Q: A glutamate sits among hydrophobic side chains on a helix of the target, UPF0342 protein Plano_0846 from Bacilli. The binder is a nanobody.

Target: MTVNIYDDINKLESTFRSTDEFKKLEEAVAQVTADQEANELFKTFRDLQITLQQKQTQGEEITEEEMMNAQSTAQEAQQNEKILAMLEAEMGLSQMIEEVNRVLIKPVQSLYESM

Starting binder: QVQLVESGGGVVQPGRSLRLSCAASGFTSGNTEMGWYRQAPGKQRELVASIRISDGSTNYADSVKGRFTISRDNSKNTMYLQMNSLKPEDTAVYYCAKVFHLIGRNIWYWGQGTQVTVSS

This is the structural model for those sequences.
């Protein structure tokens, strides 16, 4: 026990929960959950996107019908203002998480580049 | 609302060049990639080139490396594909795509396509 990063991780989590991006997501999720039509549309959209991503990762073919269905569902979801707000909020958090990942990976990449 | 509008397609002779444009609107922030895909008759849609918005890193299909260049104008939210030394095999409908990377999943948006035909 020579190095403990958990205090820093706990502080990062606390800061993350306090961000405007996280608070926007909390409110957006509440708005979608309270609207049954929006909630059901979002679940359909989410399940389809997860399925397509699994096929892409596993190298399975995605049919033309599946592509058209995915496009139609994505367009319908973005026309719903509550779902749109939730997607925008999640994208902001995703960008923040990617930046944290980049910061952590950089010192490892630097070690290899100096070889 | 995410909308992607492609332009710049046409009919050209082998060895010539075309420049495709994709004007994007809608979500302007987040963890996103943009790219060009193409689909020839009877074939599946394949990646041609992509660019990550956050750091500008690019990826190209082996069949187009050295001939095609993807680029982006951040101020206009517009992506370009410069296609040089065109071959008949490049004949296809070219689609612009925008990928939003969420937490644990992606969302894909597509344009309606622009036809590129390379023939003598």
């Amino acid at each position: 026990m020579t190095v403990n990063i958990y205090d820093d991780i706990n502080k990062l989590e606390s800061t993350f929960r306090s961000t405007d991006e996280f608070k926007k997501l909390e409110e957006a999720v509440a708005q979608v959950t309270a609207d049954q039509e929006a909630n059901e549309l979002f679940k359909t959209f989410r399940d389809l996107q997860i399925t397509l991503q699994q096929k892409q990762t596993q190298g399975e073919e995605i049919t033309e019908e599946e592509m058209m269905n995915a496009q139609s569902t994505a367009q319908e979801a973005q026309q719903n203002e509550k779902i749109l707000a939730m997607l925008e909020a999640e994208m902001g958090l995703s960008q923040m998480i990617e930046e944290v990942n980049r910061v952590l990976i950089k010192p490892v990449q630097s070690l290899y580049e100096s070889m | 609302q995410v909308q992607l509008v492609e332009s710049g397609g046409g009919v050209v002779q082998p060895g010539r060049s075309l420049r495709l444009s994709c004007a994007a609107s809608g979500f302007t922030s987040g963890n996103t990639e943009m790219g060009w895909y193409r689909q020839a008759p009877g074939k599946q849609r394949e990646l041609v080139a992509s660019i990550r918005i956050s750091d500008g890193s690019t990826n190209y299909a082996d069949s187009v490396k050295g001939r095609f260049t993807i680029s982006r104008d951040n101020s206009k939210n517009t992506m370009y594909l410069q296609m040089n030394s065109l071959k008949p095999e490049d004949t296809a409908v070219y689609y612009c795509a925008k990928v939003f990377h969420l937490i644990g999943r992606n969302i894909w948006y597509w344009g309606q396509g622009t036809q590129v035909t390379v023939s003598s």

How do they meet?

A: That glutamate is Glu90, numbering each chain sequentially rather than by an antibody scheme. In the binder's CDR3 loop, Leu102 and Ile103 rest against it and Arg105 forms a salt bridge with it. All structures and binding outcomes here are computational judgments of a modelled interface, not measurements.

Q: Are tryptophan in place of Leu102, glutamate in place of Arg105 and leucine in place of Asn106 a gain or a loss?

A: A large predicted loss. No reliable pose emerges, though putting a negative charge where Arg105 pairs with target Glu90 plausibly causes repulsion.

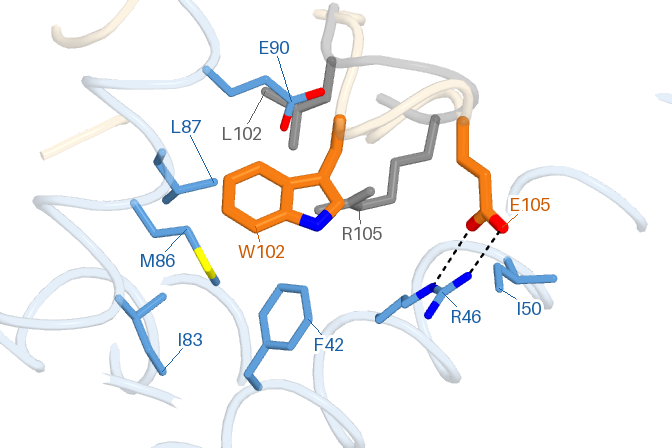
Binder Trp102 and Glu105 near target Arg46, Leu87 and Glu90, with old side chains gray, new ones orange and target residues blue. Only one of the repeated predictions is pictured each time, with dashes for its possible hydrogen bonds; the discussion ignores those that don't recur across predictions.

Q: If I introduce lysine in place of Leu102 and arginine in place of Tyr109, does binding go down?

A: Yes, predicted binding drops sharply, and the binder's placement is uncertain. Charges may suit neither the leucine's spot against target Met91 nor the tyrosine's against target Ala74.

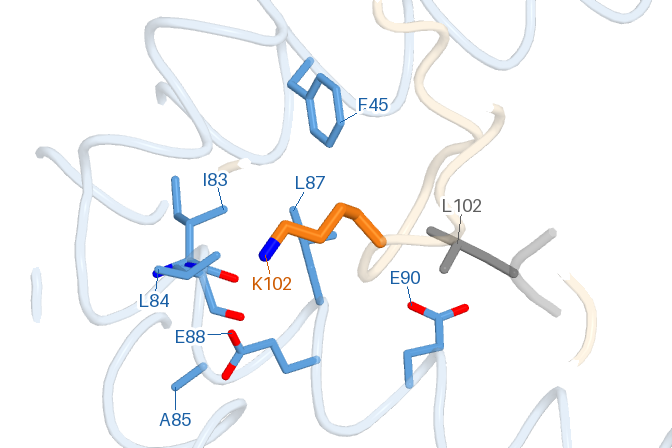
Binder Lys102, overlaid on the earlier pose, near target Leu87, Glu88 and Glu90.

Q: Do glutamate in place of Gly30 and tyrosine in place of Leu102 reduce affinity?

A: Yes, they reduce predicted affinity. Glu30 finds no steady partner. Tyr102 adds contact with target Leu87, but the pose shifts and binder Phe27 leaves target Leu84 and Glu88, perhaps because the tyrosine needs more room.

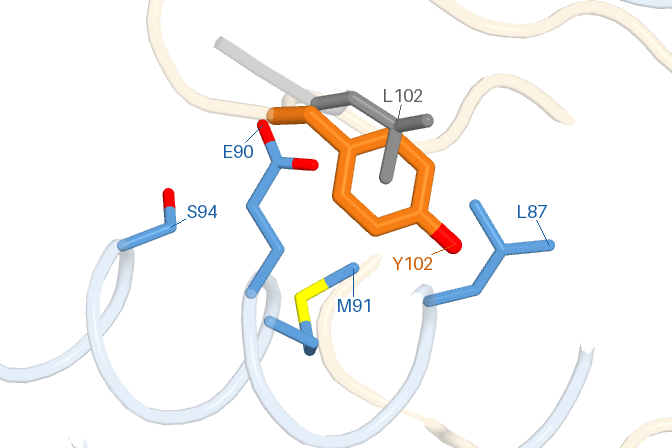
Binder Tyr102 beside target Leu87, Glu90 and Met91.

Q: Suppose it has aspartate in place of Asn31, leucine in place of Phe100 and leucine in place of Ile103. Is it a poorer binder?

A: Yes, it is modelled as poorer, with no dependable pose. Asn31 lies against target Glu98, so an aspartate there might be repelled.

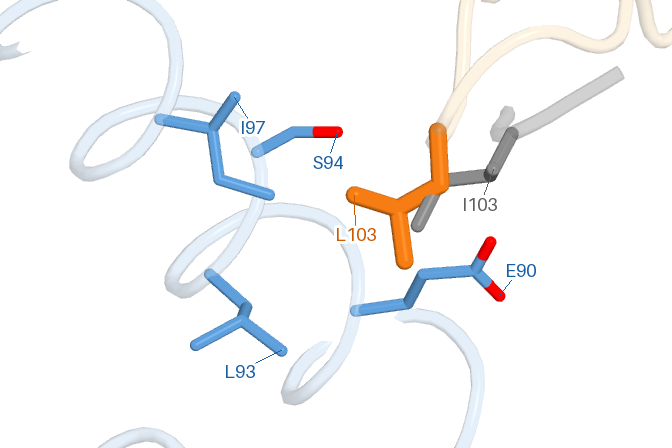
Binder Leu103 near target Glu90, Leu93 and Ile97.

Q: Explain what tyrosine in place of Gly30 and isoleucine in place of Leu102 do.

A: They impair predicted binding. Tyr30 hydrogen-bonds to the backbone of target Glu88, and Ile102 keeps the leucine's partners. However, binder Ile103 moves its backbone hydrogen bond from target Glu90 to Ser94, possibly a poor exchange.

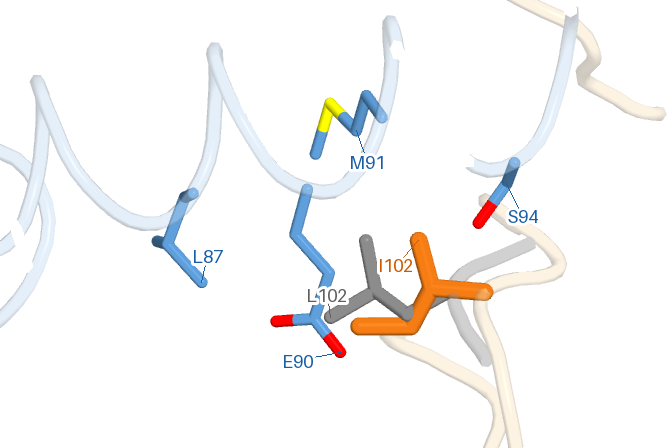
Binder Ile102 beside target Glu90, Met91 and Ser94.

Q: Are methionine in place of Phe100 and isoleucine in place of Leu102 a gain or a loss?

A: A predicted loss. Both original residues press on target Met91. The replacements are also hydrophobic, so shape may matter, but the pose is too uncertain to tell.

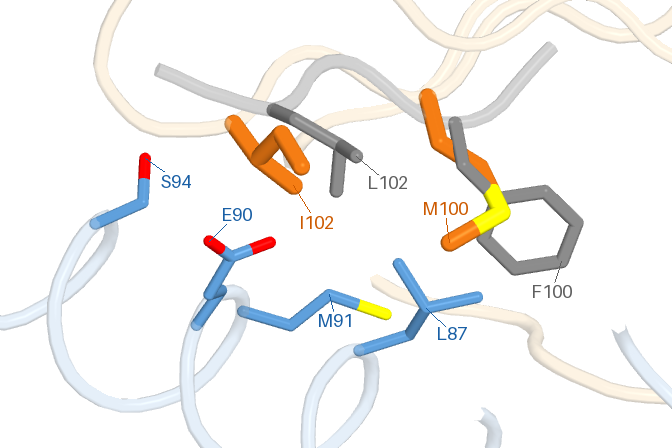
Binder Met100 and Ile102 near target Leu87, Glu90 and Met91.

Q: With valine in place of Ile103 and isoleucine in place of Gly104, does binding go down?

A: No, predicted binding goes up, and this replaces the start as the working design. Val103 keeps the old contacts and adds target Leu93, while the Ile104 backbone hydrogen-bonds to target Glu90. Replacing a flexible glycine may also steady the loop.

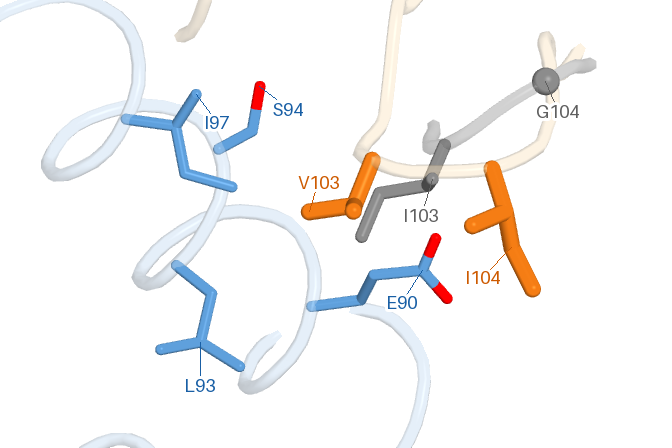
Binder Val103 and Ile104 with target Glu90, Leu93 and Ile97.

Q: Do histidine in place of Gly30, tyrosine in place of Leu102 and lysine in place of Arg105 reduce affinity?

A: Yes, predicted affinity falls steeply. Lysine keeps the charge that pairs with target Glu90, but without a trustworthy pose the cause remains open.

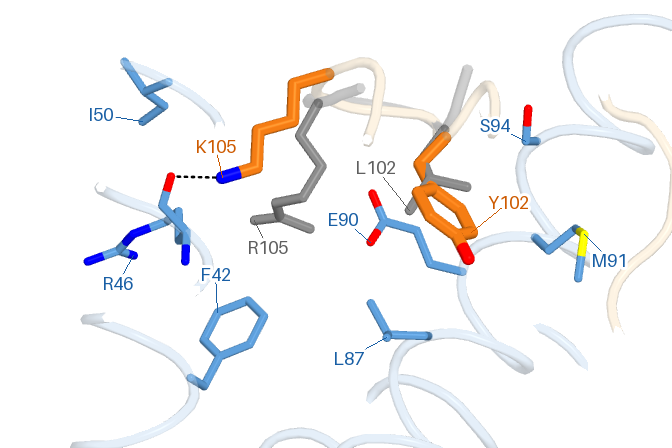
Binder Tyr102 and Lys105 near target Arg46, Glu90 and Met91.

Q: Suppose it has tryptophan in place of both Ser29 and Phe100. Is it poorer?

A: Yes, it is expected to bind less well. Trp29 only grazes target Met91, while Trp100 keeps Met91 and adds target Leu87. These contacts do not explain the decline.

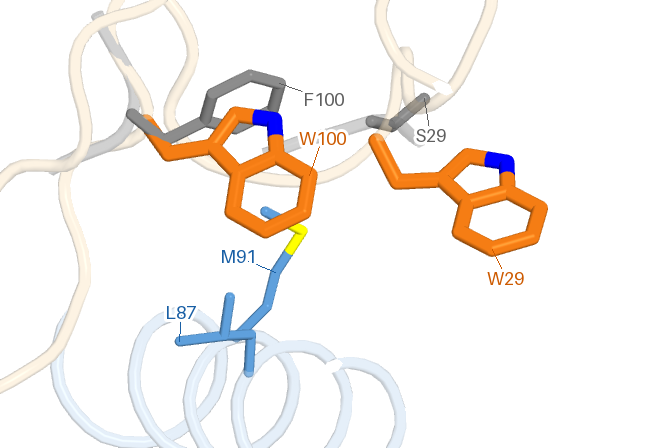
Binder Trp29 and Trp100 with target Leu87 and Met91.

Q: Explain what arginine in place of Asn31 and phenylalanine in place of Tyr109 do.

A: They enhance predicted binding, and both are kept. Where Asn31 hydrogen-bonds to target Glu98, the longer, positive arginine forms a salt bridge and also reaches target Ser94 and Gln95. Phe109 holds target Ala74 and Gln78 without the hydroxyl.

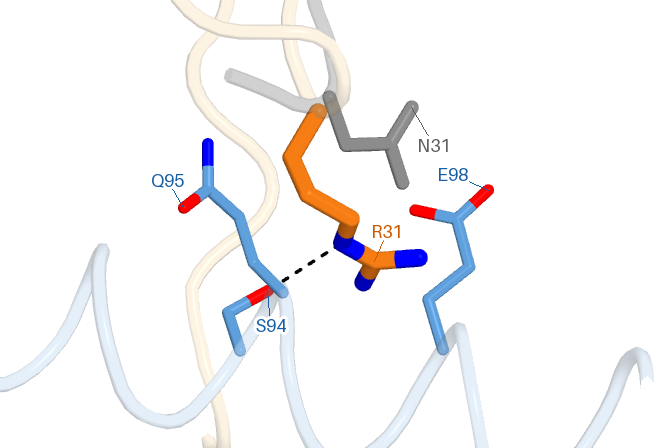
Binder Arg31 beside target Ser94, Gln95 and Glu98.

Q: Are leucine in place of Phe100, phenylalanine in place of His101 and tryptophan in place of Arg105 a gain or a loss?

A: A predicted gain, and all three enter the working design. Trp105 trades the salt bridge to target Glu90 for a hydrogen bond and settles against target Phe42, Phe45, Arg46, Gln49 and Leu87. A broad ring with one donor seems suited to this mixed surface. Positions 100 and 101 keep their contacts but may contribute too.

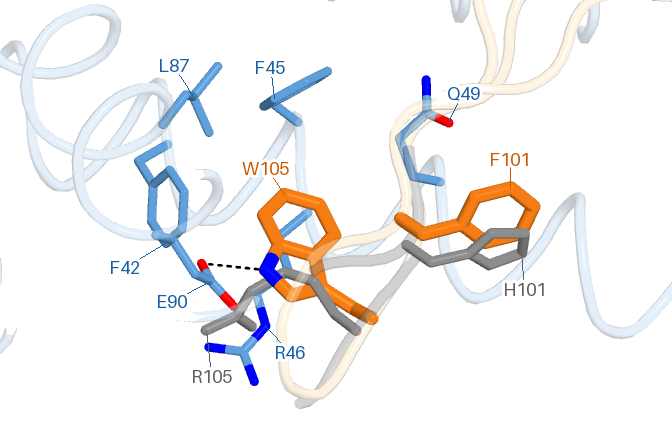
Binder Trp105 and Phe101 with target Phe42, Phe45 and Glu90.

Q: If I introduce leucine in place of Arg31 and tyrosine in place of Leu102, does binding go down?

A: Yes, computed binding drops a long way. Leu31 still touches target Glu98 but cannot form the salt bridge or the hydrogen bond to target Ser94. Tyr102 again reaches target Leu87, while binder Phe27 loses target Met91.

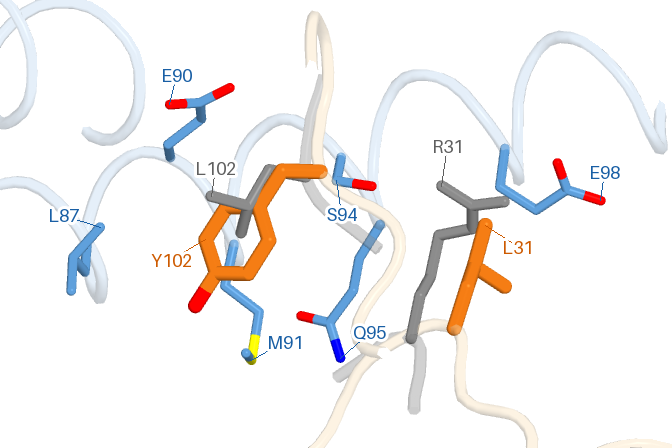
Binder Leu31 and Tyr102 with target Leu87, Met91 and Glu98.

Q: Do lysine in place of Leu102 and isoleucine in place of Val103 reduce affinity?

A: Yes, predicted affinity is far lower. Lys102 gains a salt bridge to target Glu90 but gives up Met91, and binder Arg31 loses its bonds to target Ser94 and Glu98. The new charge pair may not repay the lost hydrophobic packing.

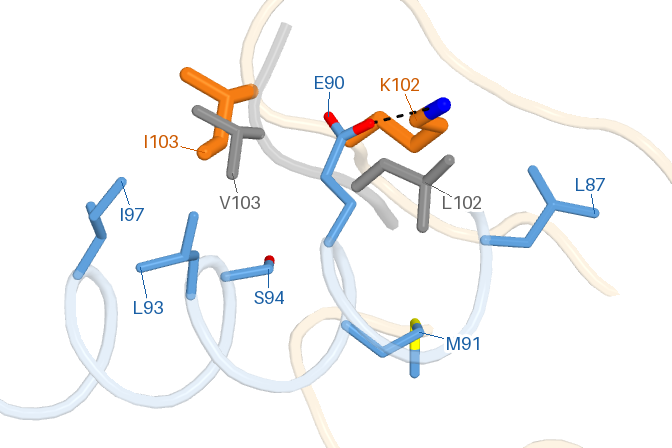
Binder Lys102 and Ile103 near target Glu90, Met91 and Leu93.

Q: Suppose it has glutamine in place of Gly30, methionine in place of Leu100 and valine in place of Trp105. Is it poorer?

A: Yes, it is predicted to be poorer. The small valine touches only target Ile50, abandoning all the tryptophan's partners. That seems the likeliest cause, since contacts at the other two positions change little.

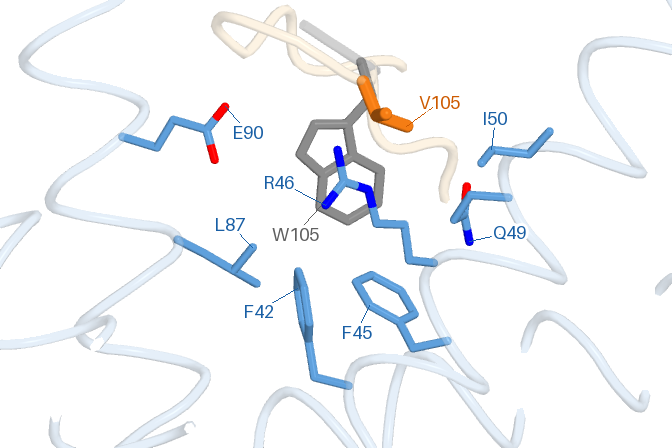
Binder Val105 near target Phe42, Phe45 and Ile50.

Q: Explain what asparagine in place of Arg31, phenylalanine in place of Leu100 and histidine in place of Phe101 do.

A: They impair modelled binding. Asn31 merely brushes target Ser94, Gln95 and Glu98, while positions 100 and 101 keep their partners. This round cannot separate the three reversions.

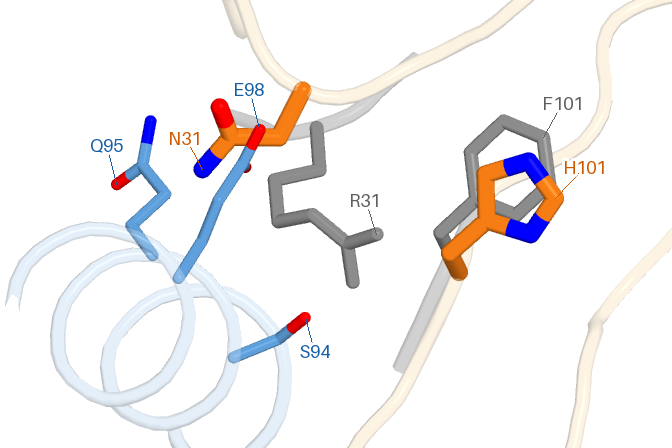
Binder Asn31 and His101 with target Ser94, Gln95 and Glu98.

Q: Are valine in place of Thr32 and isoleucine in place of Val99 a gain or a loss?

A: A predicted gain, and both carry forward. Contacts offer no explanation: before and after, position 32 only skims target Met91 and position 99 has no steady partner. The substitutions might help support the binder's own loops.

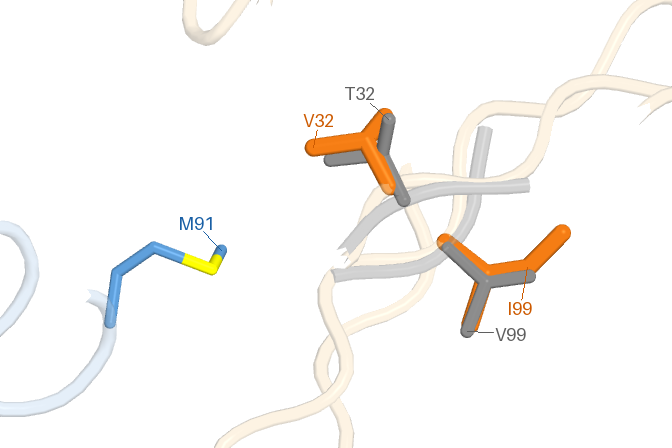
Binder Val32 and Ile99 with target Met91.

Q: With asparagine in place of Arg31 and tyrosine in place of Phe109, does binding go down?

A: No, predicted binding holds about steady, and the working design stays. Asn31 keeps a hydrogen bond to target Ser94, and either ring at 109 meets target Ala74 and Gln78. The arginine's salt bridge appears dispensable here.

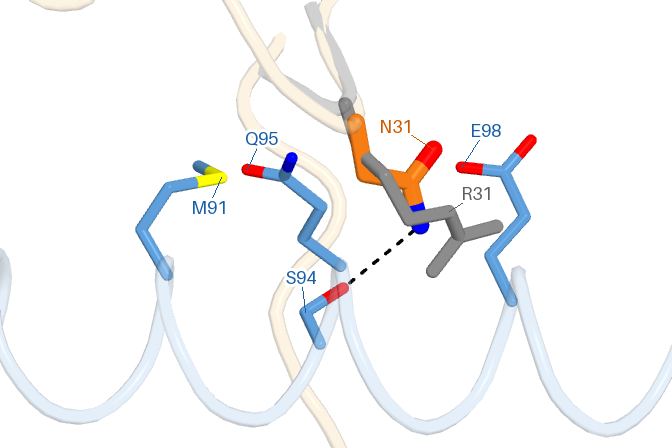
Binder Asn31 near target Ser94, Gln95 and Glu98.

Q: Do asparagine in place of Arg31 and phenylalanine in place of Trp108 reduce affinity?

A: No, predicted affinity is about the same, and neither is adopted. Asn31 hydrogen-bonds to target Ser94 and Glu98. Position 108 holds target Gln49 through its backbone, which may be why a smaller ring serves.

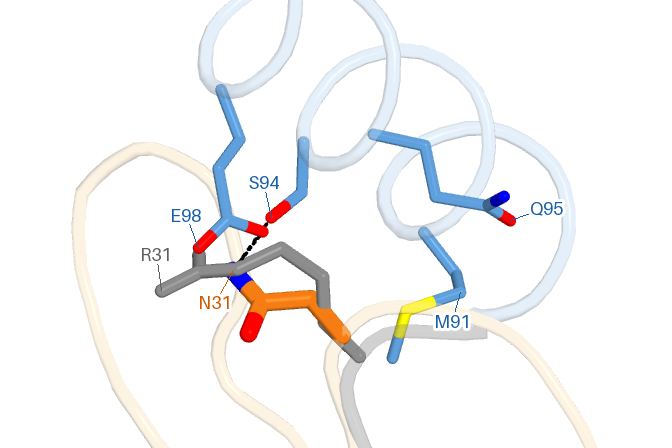
Binder Asn31 with target Met91, Ser94 and Glu98.

Q: Which design comes out best overall?

A: The working design carrying Arg31, Val32, Ile99, Leu100, Phe101, Val103, Ile104, Trp105 and Phe109. It is predicted to bind far better than the start, with a confidently modelled interface.

Final binder: QVQLVESGGGVVQPGRSLRLSCAASGFTSGRVEMGWYRQAPGKQRELVASIRISDGSTNYADSVKGRFTISRDNSKNTMYLQMNSLKPEDTAVYYCAKILFLVIWNIWFWGQGTQVTVSS

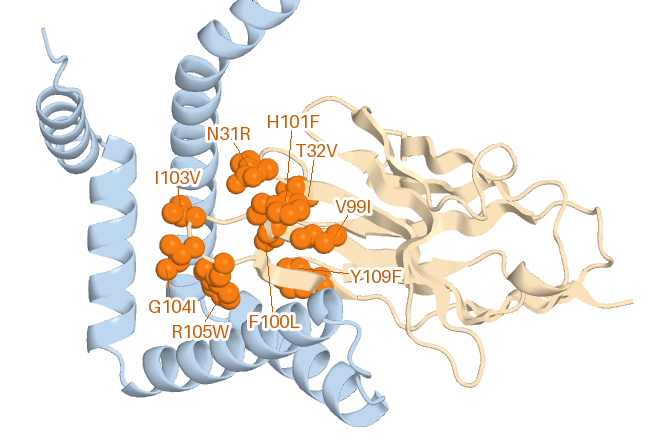
The whole final complex, with the target pale blue, the binder pale orange and substituted side chains as orange spheres.

Q: What does this target want from a binder?

A: The predictions favor a hydrophobic CDR3 that satisfies target Glu90 with hydrogen bonds, from the backbone at 103 and 104 and from tryptophan at 105, whose ring also covers target Phe42 and Phe45. They favor leucines at 100 and 102 against target Met91, and valine at 103 against target Leu93 and Ile97.

Around that core, binder position 31 suits a polar side chain that reaches target Ser94, whether arginine or asparagine, and 109 accepts phenylalanine or tyrosine. Valine at 32 with isoleucine at 99 is favored despite little contact.

The predictions argue against replacing binder Leu102 or Gly30, since every such variant fares worse, and against a small or acidic residue at 105. Because every round combines substitutions, each single-position preference remains an inference.